Antibody Fv design against a DUF4136 domain-containing protein

The target was a DUF4136 domain-containing protein from a Planctomycetota bacterium, and the sequence used may represent a single domain.

Target sequence: MMTQVRTPRSRLRCFLPLLLVAACASTPDDQWTQAEFKVTNAKVLHEVIMMSMVDLGYPLGRESSPGKGEVISGWNESRSPFYGRGFRLKAMVKYRSLEIGEHQLECRVEREVNESYQGLDDQRDQWKRVDDDIQRAGHLLAKIRAYLAP

Starting Fv: VH: QVQLQQSGPGLVKPSQTLSLTCGISGDSITKTDVLWNWLRQSPSRGLEWLGRTYYRKKWYNDYAVSMKSRITINPDTSRNQFSLQLNSVTPEDTAVYYCARYPEMREDEDTEYEVVWGRGTLVTVSS VL: QSVLTQPPSASGTPGQRVTISCSGSSSNIGFFLVNWYQQVPGKPPKLLIYYNNKRSSGVSDRFSGSKSGTSASLAISGLQSEDEADYYCEAVENSTDELVFGGGTKLTVL

Here is the predicted structure of the unmutated complex.
């Protein structure tokens, strides 16, 4: 079940020449989906988050430290023409204790599109960040919840 | 609006080449956000994707792994159509063959998505 | 031996709700959108549900789709005799970049 979603704020990168308004490029903001979970052992929670990511196809990434309450995946990517330009997804989960047996999770799935794949096989990848994937963040939270269910 | 019209023989002898054509009306075969596909359907194997052709500044063709050695799909821009050739057929290639227009899937768009299928061509491979 | 697994049949009486499951893996349903097709005998498949849960133009709101993890489900409420058809799920397979289908579910309206 999707939890409460905060409204994102897009940051516009404006090219402001001295006297004229220039076209602005939009830079997406981080869009975190929050949820609360009944789980006593943070080490178990960390492992469940990692397993949930792997089950949904996110490769294991380099987390900073288990003590920071953070799991960051590698990129799960597709080059399928059915989806046009290639795209890739990276999952990020932060968790913190609210009280004994309860944690708050924040989940975000970063999405990038490959601007250069179209029409030319020999071009280098040019990944561009687009809006975060709120639906897949919800799916990841649901997977975590399923692992923690009695 | 967009319609696909299939043609080709319904009976092919074993070891010969199956050849079908899909004509396109209401759209251009060079539309850059569309993939032009061949599929087939049989009682024993169900629906199978065979391959596609599409235009992204140049032509691309991709084929199902199981079909790569025997299949060719060719666009024909002057006639606004695309063809299927399947070599060395056996009775297991007996199926209803479909062409289909698949627009690129856009996960984050609110726009309608529609897949257009040809009416199908039963091809029987038999002596 | 379809890549996506569906029950081969389903049935219900008029007015009932029926669900049809579609099971895949993290490299297809778990990663990509699921589409559903309805096929009446003698006709090509017709897109029914796209992008997991969106109804194609002209499709009754009695039809709904959902996805959880590596599985998808098609639900038909208020079952009617004209719903008797074959139903197929569809996704892209990331490892091969191929379009893959379920084996189909023949729905019988009793």
């Amino acid at each position: 079940m999707m939890t409460q979603v905060r409204t994102p704020r897009s940051r516009l990168r404006c090219f402001l020449p001295l006297l004229l308004v220039a076209a602005c490029a939009s830079t997406p903001d981080d869009q975190w989906t929050q949820a609360e979970f009944k789980v006593t052992n943070a080490k178990v929670l960390h492992e469940v988050i990692m397993m949930s990511m792997v089950d949904l196809g996110y490769p294991l990434g380099r987390e900073s430290s288990p003590g920071k309450g953070e799991v960051i995946s590698g990129w799960n990517e597709s080059r399928s023409p059915f989806y046009g330009r290639g795209f890739r997804l990276k999952a990020m989960v932060k968790y913190r204790s609210l009280e004994i047996g309860e944690h708050q999770l924040e989940c975000r799935v970063e999405r990038e599109v490959n601007e250069s794949y179209q029409g030319l096989d020999d071009q280098r990848d040019q990944w561009k960040r687009v809006d975060d994937d709120i639906q897949r963040a919800g799916h990841l939270l649901a997977k975590i919840r399923a692992y923690l269910a009695p | 609006q967009v319609q696909l019209q299939q043609s080709g023989p319904g009976l092919v002898k074993p070891s010969q080449t199956l050849s079908l054509t899909c004509g396109i009306s209401g759209d251009s075969i060079t539309k850059t956000d569309v993939l032009w596909n061949w599929l087939r359907q049989s009682p024993s194997r169900g629906l199978e994707w065979l391959g596609r052709t599409y235009y992204r500044k140049k032509w691309y063709n991709d084929y199902a792994v199981s079909m790569k050695s025997r299949i060719t799909i060719n666009p024909d821009t002057s006639r606004n159509q695309f063809s299927l050739q399947l070599n060395s057929v056996t009775p297991e290639d007996t199926a209803v063959y479909y062409c289909a227009r698949y627009p690129e899937m856009r996960e984050d768009e609110d726009t309608e998505y529609e897949v257009v299928w040809g009416r199908g061509t039963l091809v029987t491979v038999s002596s | 031996q379809s890549v996506l697994t569906q029950p081969p049949s389903a049935s219900g009486t008029p007015g009932q709700r029926v669900t049809i499951s579609c099971s895949g893996s993290s490299s297809n349903i778990g990663f990509f959108l699921v589409n559903w097709y309805q096929q009446v005998p003698g006709k090509p498949p017709k897109l029914l549900i796209y992008y997991n849960n969106k109804r194609s133009s002209g499709v009754s709101d009695r039809f709904s789709g959902s996805k959880s993890g590596t599985s998808a489900s098609l639900a038909i409420s208020g079952l009617q005799s004209e719903d008797e058809a074959d139903y197929y799920c569809e996704a892209v397979e990331n490892s091969t970049d191929e379009l893959v289908f379920g084996g189909g579910t023949k729905l019988t309206v009793l």

The site centered on a target loop containing Ser80, Pro81, Phe82, Tyr83 and Gly84. Around it lay strand residues, including Asn76, Glu77, Ser78, Phe87 and Arg111, and a helix bearing Arg136. Binder residues are prefixed H: for the heavy chain and L: for the light, while target residues have no prefix. Numbering runs sequentially along each chain and follows no antibody scheme. Every structure, gain, loss and neutral result here was a computational estimate, with nothing measured. In each round a script applied swaps to the baseline, meaning the best design so far.

Round 1 put aspartate in place of H:Glu107 and tyrosine in place of L:Phe31, and predicted binding was reduced. The glutamate, in CDR-H3, had formed a salt bridge with Arg136, and the phenylalanine, in CDR-L1, had rested against Asn76, Glu77, Ser78, Phe87 and Leu89. A shorter acid may have lacked reach, or the added hydroxyl may have lacked room, but the variant could not be placed reliably enough to tell.

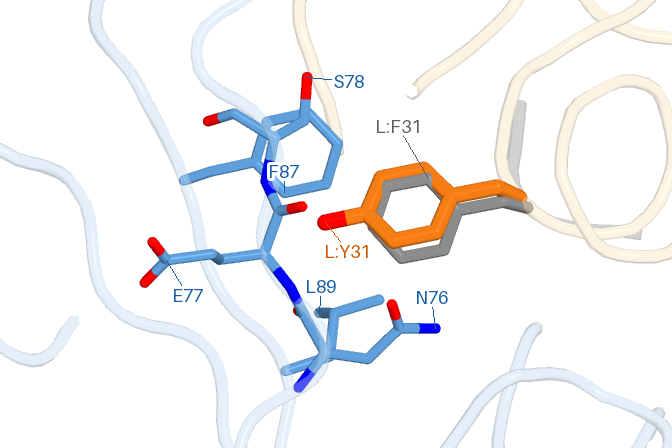
Tyrosine (orange) in place of L:Phe31 (gray), overlaid on the earlier pose, with target residues Asn76, Glu77, Ser78, Phe87 and Leu89 in blue. The close-ups each come from a single predicted structure, whose polar contacts are dashed; the text goes by what most predictions agree on, which may be fewer bonds.

Round 2 tried isoleucine in place of H:Glu104 and glutamine in place of L:Phe31, giving a better predicted binder. The isoleucine, in CDR-H3, lay against Gly84 as the glutamate had. Glutamine kept the backbone hydrogen bond to Arg136 but gave up the ring's packing. L:Ser26 also lost contact with Leu56, and L:Asn94 lost its hydrogen bond to the Glu77 backbone. These losses did not explain the gain, though removing a charge beside Gly84 may have made burial less costly. Both swaps entered the baseline.

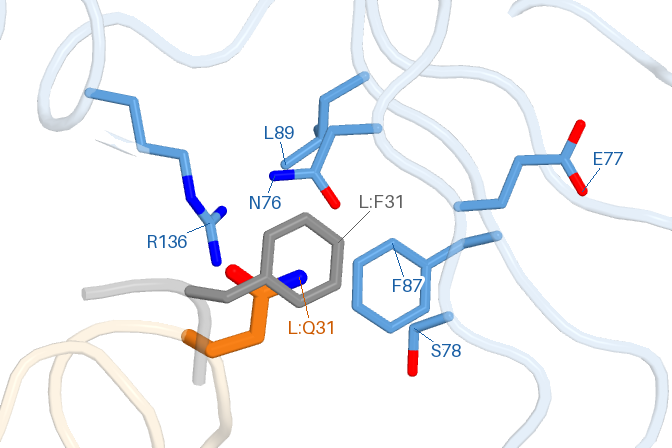
Glutamine in place of L:Phe31, with Asn76, Glu77, Ser78, Phe87, Leu89 and Arg136.

In round 3, alanine in place of H:Leu35 and lysine in place of L:Asn94 left predicted binding essentially unchanged. The CDR-L3 asparagine had only grazed Ser78, whereas lysine reached Asn76 with a hydrogen bond. In CDR-H1, alanine lost the leucine's packing against Pro81 and Phe82. H:Asn37 and H:Tyr102 also came away from Phe82, while H:Tyr54 and H:Tyr60 picked up Leu120. Gains and losses may have cancelled, and neither swap was kept.

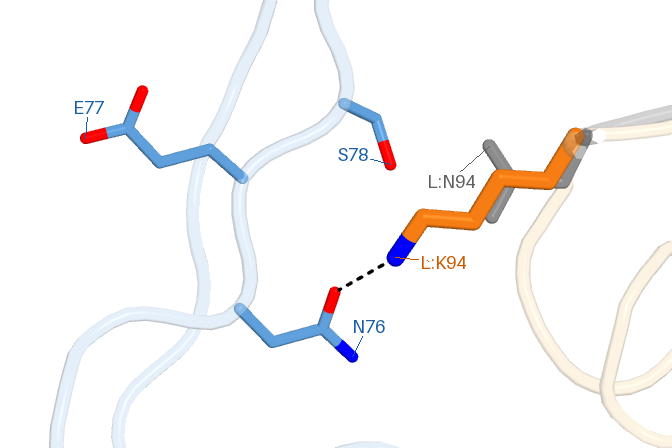
Lysine in place of L:Asn94, beside Asn76, Glu77 and Ser78.

Round 4 combined tyrosine in place of H:Glu107 with glutamine in place of L:Leu99 and was computed to be strongly unfavorable. In the baseline, the glutamate formed a salt bridge with Arg111, and the CDR-L3 leucine touched Phe82. The variant had no dependable modelled complex. Losing the charge pair and setting a polar amide against an aromatic ring were both plausible costs.

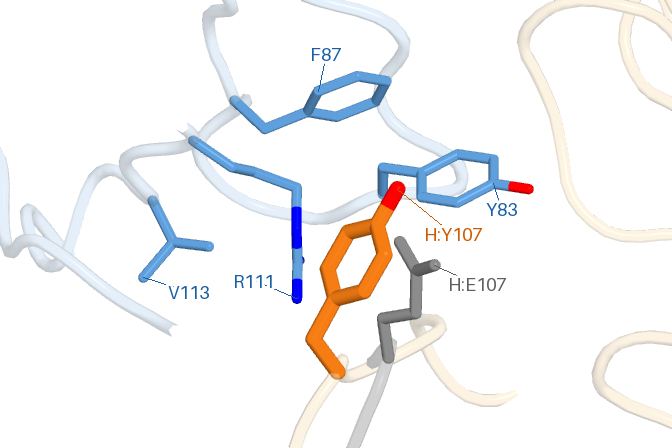
Tyrosine in place of H:Glu107, overlaid on the earlier pose, with Tyr83, Phe87, Arg111 and Val113.

With leucine in place of L:Phe32 and threonine in place of L:Val92, the round 5 variant was expected to be a much weaker binder. The CDR-L1 phenylalanine had contacted Ser78, Tyr83 and Phe87, and the CDR-L3 valine had sat against Phe82 and Tyr83. The new contacts were uncertain, but a smaller side chain and a more polar one could each have suited this aromatic patch less well.

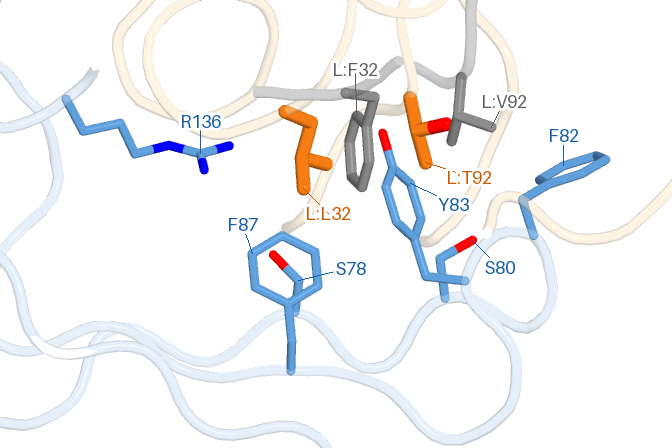
Leucine in place of L:Phe32 and threonine in place of L:Val92, near Ser78, Phe82, Tyr83 and Phe87.

Round 6 introduced tyrosine in place of H:Lys57 and arginine in place of L:Val92. Predicted binding was greatly reduced. The CDR-H2 lysine had leaned on Gln118, and the valine on Phe82 and Tyr83. A long, charged arginine probably fitted poorly beside those rings, although no trustworthy arrangement emerged and the tyrosine may have contributed.

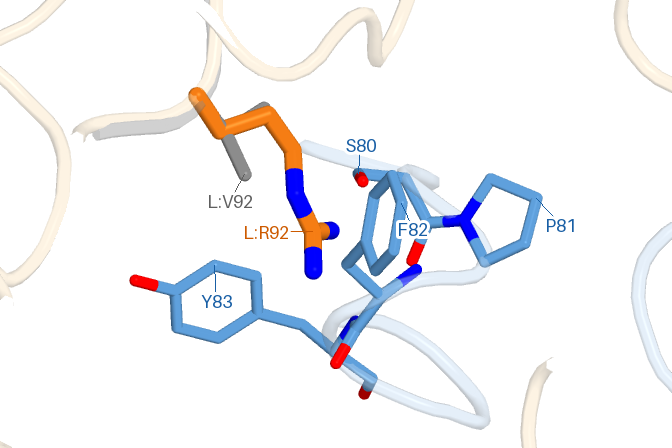
Arginine in place of L:Val92, overlaid on the earlier pose, with Ser80, Pro81, Phe82 and Tyr83.

Aspartate in place of L:Gly30 and tyrosine in place of L:Leu33 made a poorer predicted binder in round 7. Both sat in CDR-L1. Where glycine had scarcely met Arg136, aspartate formed a backbone hydrogen bond to it and also bonded to His139. Tyrosine preserved the leucine's packing and backbone hydrogen bond with Tyr83. The contacts did not account for the decline, which might have reflected the lost flexibility of glycine or the cost of partly burying an acid.

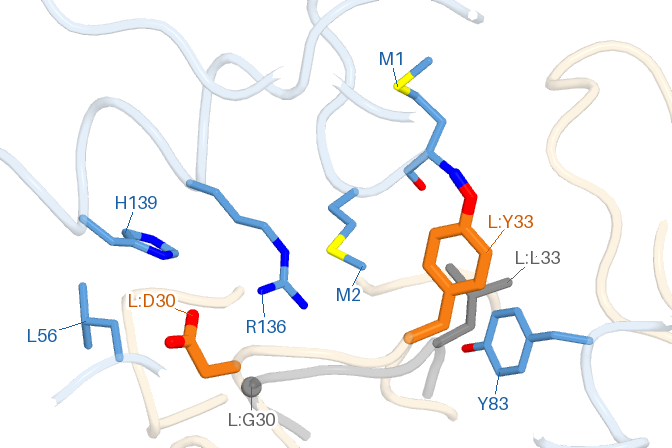
Aspartate in place of L:Gly30 and tyrosine in place of L:Leu33, with Leu56, Tyr83, Arg136 and His139.

Round 8 paired leucine in place of L:Phe32 with valine in place of L:Leu33, and predicted binding was sharply reduced. Both original residues had pressed against Tyr83, with the phenylalanine also reaching Ser78 and Phe87. As in round 5, the Fv could not be positioned with confidence. The shared swap suggested that the ring of L:Phe32 mattered, though it was never changed alone.

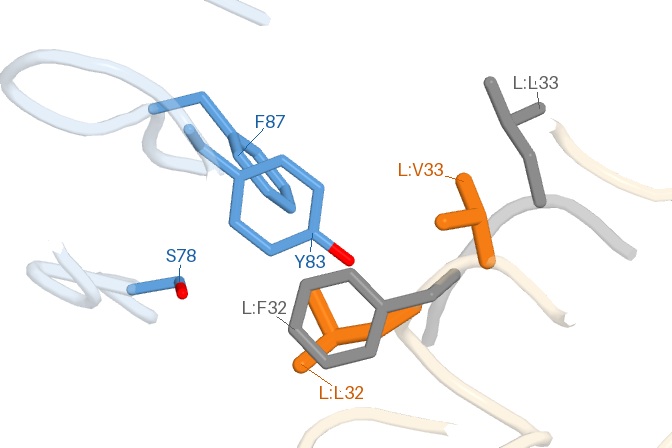
Leucine in place of L:Phe32 and valine in place of L:Leu33, beside Ser78, Tyr83 and Phe87.

Round 9 used histidine in place of H:Ile104 and tyrosine in place of L:Leu33, a combination computed to be about neutral. Histidine still lay against Gly84, tyrosine held the same contacts with Tyr83 as leucine, and H:Glu107 gained packing against Tyr83 and Phe87. Both positions appeared to have room for a ring, but the round 2 baseline stayed.

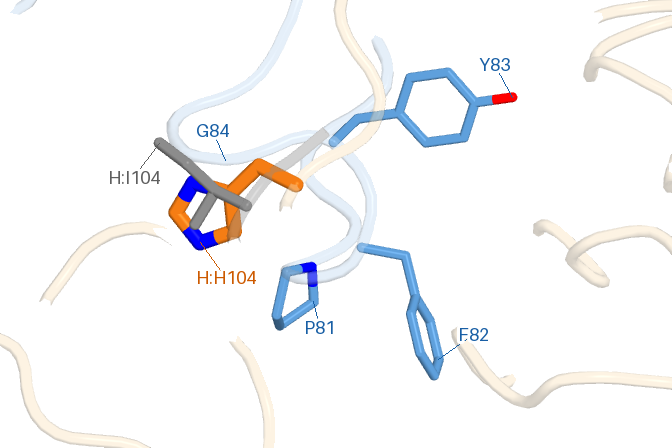
Histidine in place of H:Ile104, with Pro81, Phe82, Tyr83 and Gly84.

In round 10, glutamine in place of H:Met105 and phenylalanine in place of L:Gln31 produced a far poorer predicted binder. The CDR-H3 methionine had packed against Tyr83 while its backbone bonded to that of Phe82, and L:Gln31 had made a backbone hydrogen bond to Arg136. The variant's placement was unresolved. Since the starting design had accommodated L:Phe31, replacing the hydrophobic methionine seemed the likelier cause.

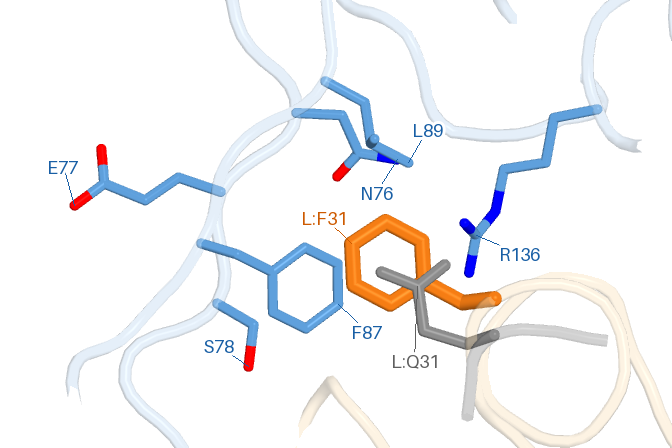
Phenylalanine in place of L:Gln31, with Asn76, Glu77, Ser78, Phe87, Leu89 and Arg136.

Round 11 brought lysine in place of H:Arg56 and glycine in place of L:Leu33, and the result was expected to be a weaker binder. The CDR-H2 arginine had brushed Pro81, Gly84, Tyr117 and Gln118, whereas lysine made no lasting contact. Glycine retained the backbone hydrogen bond to Tyr83 but had no side chain to cover the ring. New contacts from L:Tyr51 to Tyr83, and from L:Phe32 and L:Asp97 to Ser80, apparently did not compensate.

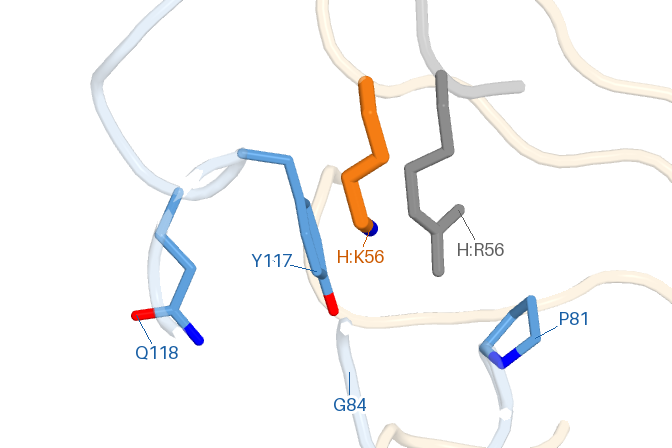
Lysine in place of H:Arg56, near Pro81, Gly84, Tyr117 and Gln118.

Leucine in place of H:Ile104 and glutamate in place of L:Asp97 were together computed to be unfavorable in round 12. Leucine maintained the contact with Gly84, and the longer CDR-L3 acid touched Arg79 in addition to Ser80 and Pro81. L:Gln31 gained packing against Asn76, and L:Asn94 recovered its bond to the Glu77 backbone. Nothing in these contacts explained the result.

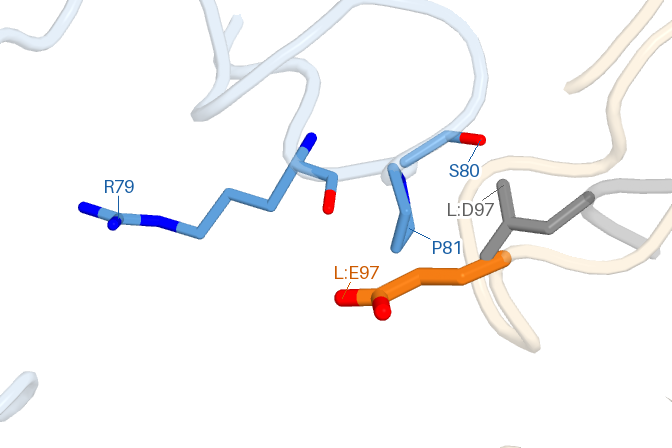
Glutamate in place of L:Asp97, beside Arg79, Ser80 and Pro81.

Round 13 put tyrosine in place of L:Leu33 and lysine in place of L:Asn94. Predicted binding was improved. Tyrosine kept the packing and backbone bond with Tyr83, while lysine exchanged a glancing contact with Ser78 for hydrogen bonds to Asn76 and the Glu77 backbone. H:Glu107 also settled against Tyr83 and Phe87, and H:Asp108 against Val113. Lysine's reach plausibly helped, but each swap had appeared with other partners without a gain, so the credit belonged to the pair. Both were carried forward.

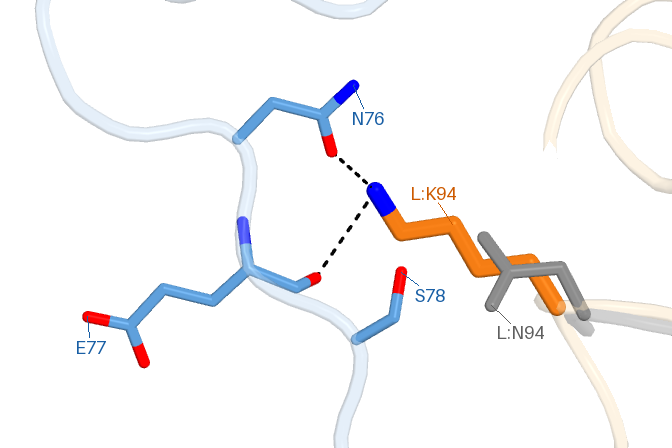
Lysine in place of L:Asn94, with Asn76, Glu77 and Ser78.

With arginine in place of H:Glu107 and proline in place of L:Gly30, round 14 yielded a much poorer predicted binder. The glutamate, although close to Asp133, had formed salt bridges with Arg111 and Arg136, and the glycine had only skimmed Arg136. No reliable complex was obtained. Reversing the charge probably caused repulsion from the target's arginines, and proline may have strained CDR-L1.

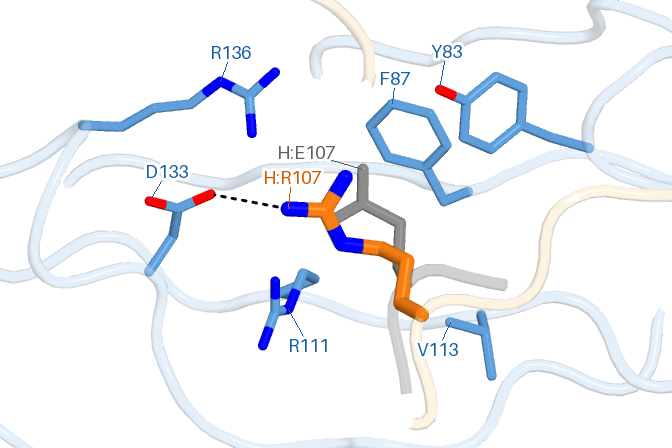
Arginine in place of H:Glu107, with Tyr83, Phe87, Arg111, Asp133 and Arg136.

Round 15 tried valine in place of H:Pro103 and methionine in place of L:Gln31, which was computed to be favorable. Glutamine had by then been hydrogen bonding to Asn76 and Ser78. Methionine instead packed along Asn76, Glu77, Ser78 and Phe87 and kept the backbone bond to Arg136. The CDR-H3 proline had made only faint contact with Phe82, and valine had no consistent partner. H:Met105 lost packing against Phe82, and L:Lys94 its bond to Glu77. The flexible, nonpolar methionine may have fitted the strand surface well, or removing proline may have relaxed CDR-H3. Both swaps joined the baseline.

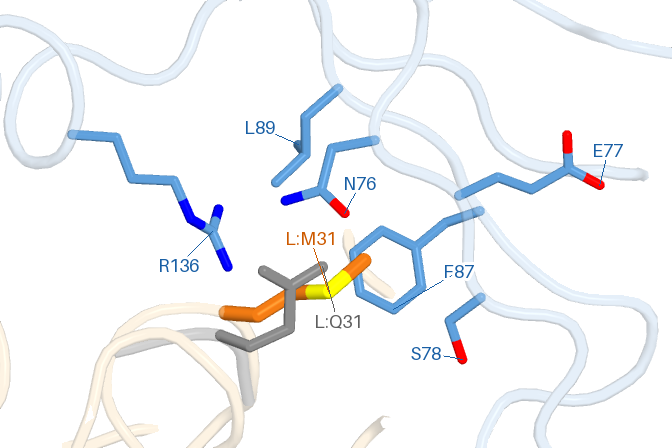
Methionine in place of L:Gln31, with Asn76, Glu77, Ser78, Phe87, Leu89 and Arg136.

In round 16, glycine in place of H:Arg52 and aspartate in place of H:Met105 greatly reduced predicted binding. Glycine lost the CDR-H2 arginine's packing against Pro81 and Phe82. Aspartate kept the backbone bond to Phe82 and still touched Tyr83, but presented a charge to the ring. H:Tyr54 shifted from Pro81 to Arg85, H:Ile104 left Gly84, and H:Asp108 left Val130. Either swap could have loosened the fit around the loop, and neither was kept.

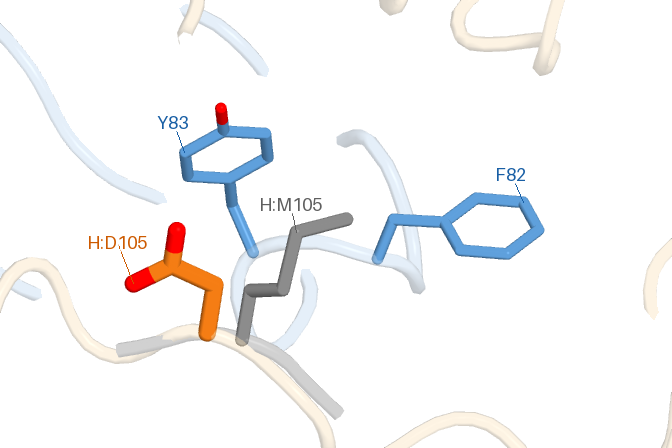
Aspartate in place of H:Met105, beside Phe82 and Tyr83.

The best design overall came from round 15 and was a far better predicted binder than the start, with a confidently modelled interface. Its new residues were H:Val103, H:Ile104, L:Met31, L:Tyr33 and L:Lys94.

Final Fv: VH: QVQLQQSGPGLVKPSQTLSLTCGISGDSITKTDVLWNWLRQSPSRGLEWLGRTYYRKKWYNDYAVSMKSRITINPDTSRNQFSLQLNSVTPEDTAVYYCARYVIMREDEDTEYEVVWGRGTLVTVSS VL: QSVLTQPPSASGTPGQRVTISCSGSSSNIGMFYVNWYQQVPGKPPKLLIYYNNKRSSGVSDRFSGSKSGTSASLAISGLQSEDEADYYCEAVEKSTDELVFGGGTKLTVL

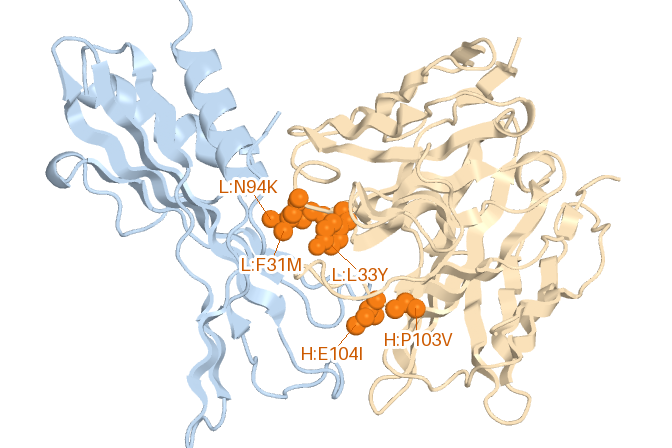
The final complex, with the target in pale blue, the binder in pale orange and side chains that differ from the start as orange spheres.

The predictions favored a binder that enclosed Pro81, Phe82 and Tyr83 in a close, largely nonpolar pocket, although paired swaps made each preference an inference. H:Leu35, H:Asn37, H:Trp49, H:Arg52, H:Tyr102, L:Val92 and L:Leu99 surrounded Phe82. Around Tyr83, the favored residues were methionine at H:105, an aromatic ring at L:32, a small hydrophobic side chain at L:92, and tyrosine or leucine at L:33. Beyond this core, the predictions favored glutamate at H:107 to pair with Arg111 and Arg136, an uncharged residue such as isoleucine at H:104 against Gly84, methionine at L:31 along the strands (introduced with valine at H:103), and lysine at L:94 to reach Asn76. They disfavored designs that trimmed the pocket's side chains, made its hydrophobic positions polar or charged, replaced L:Gly30, or shortened, removed or reversed the charge-bearing side chain at H:107.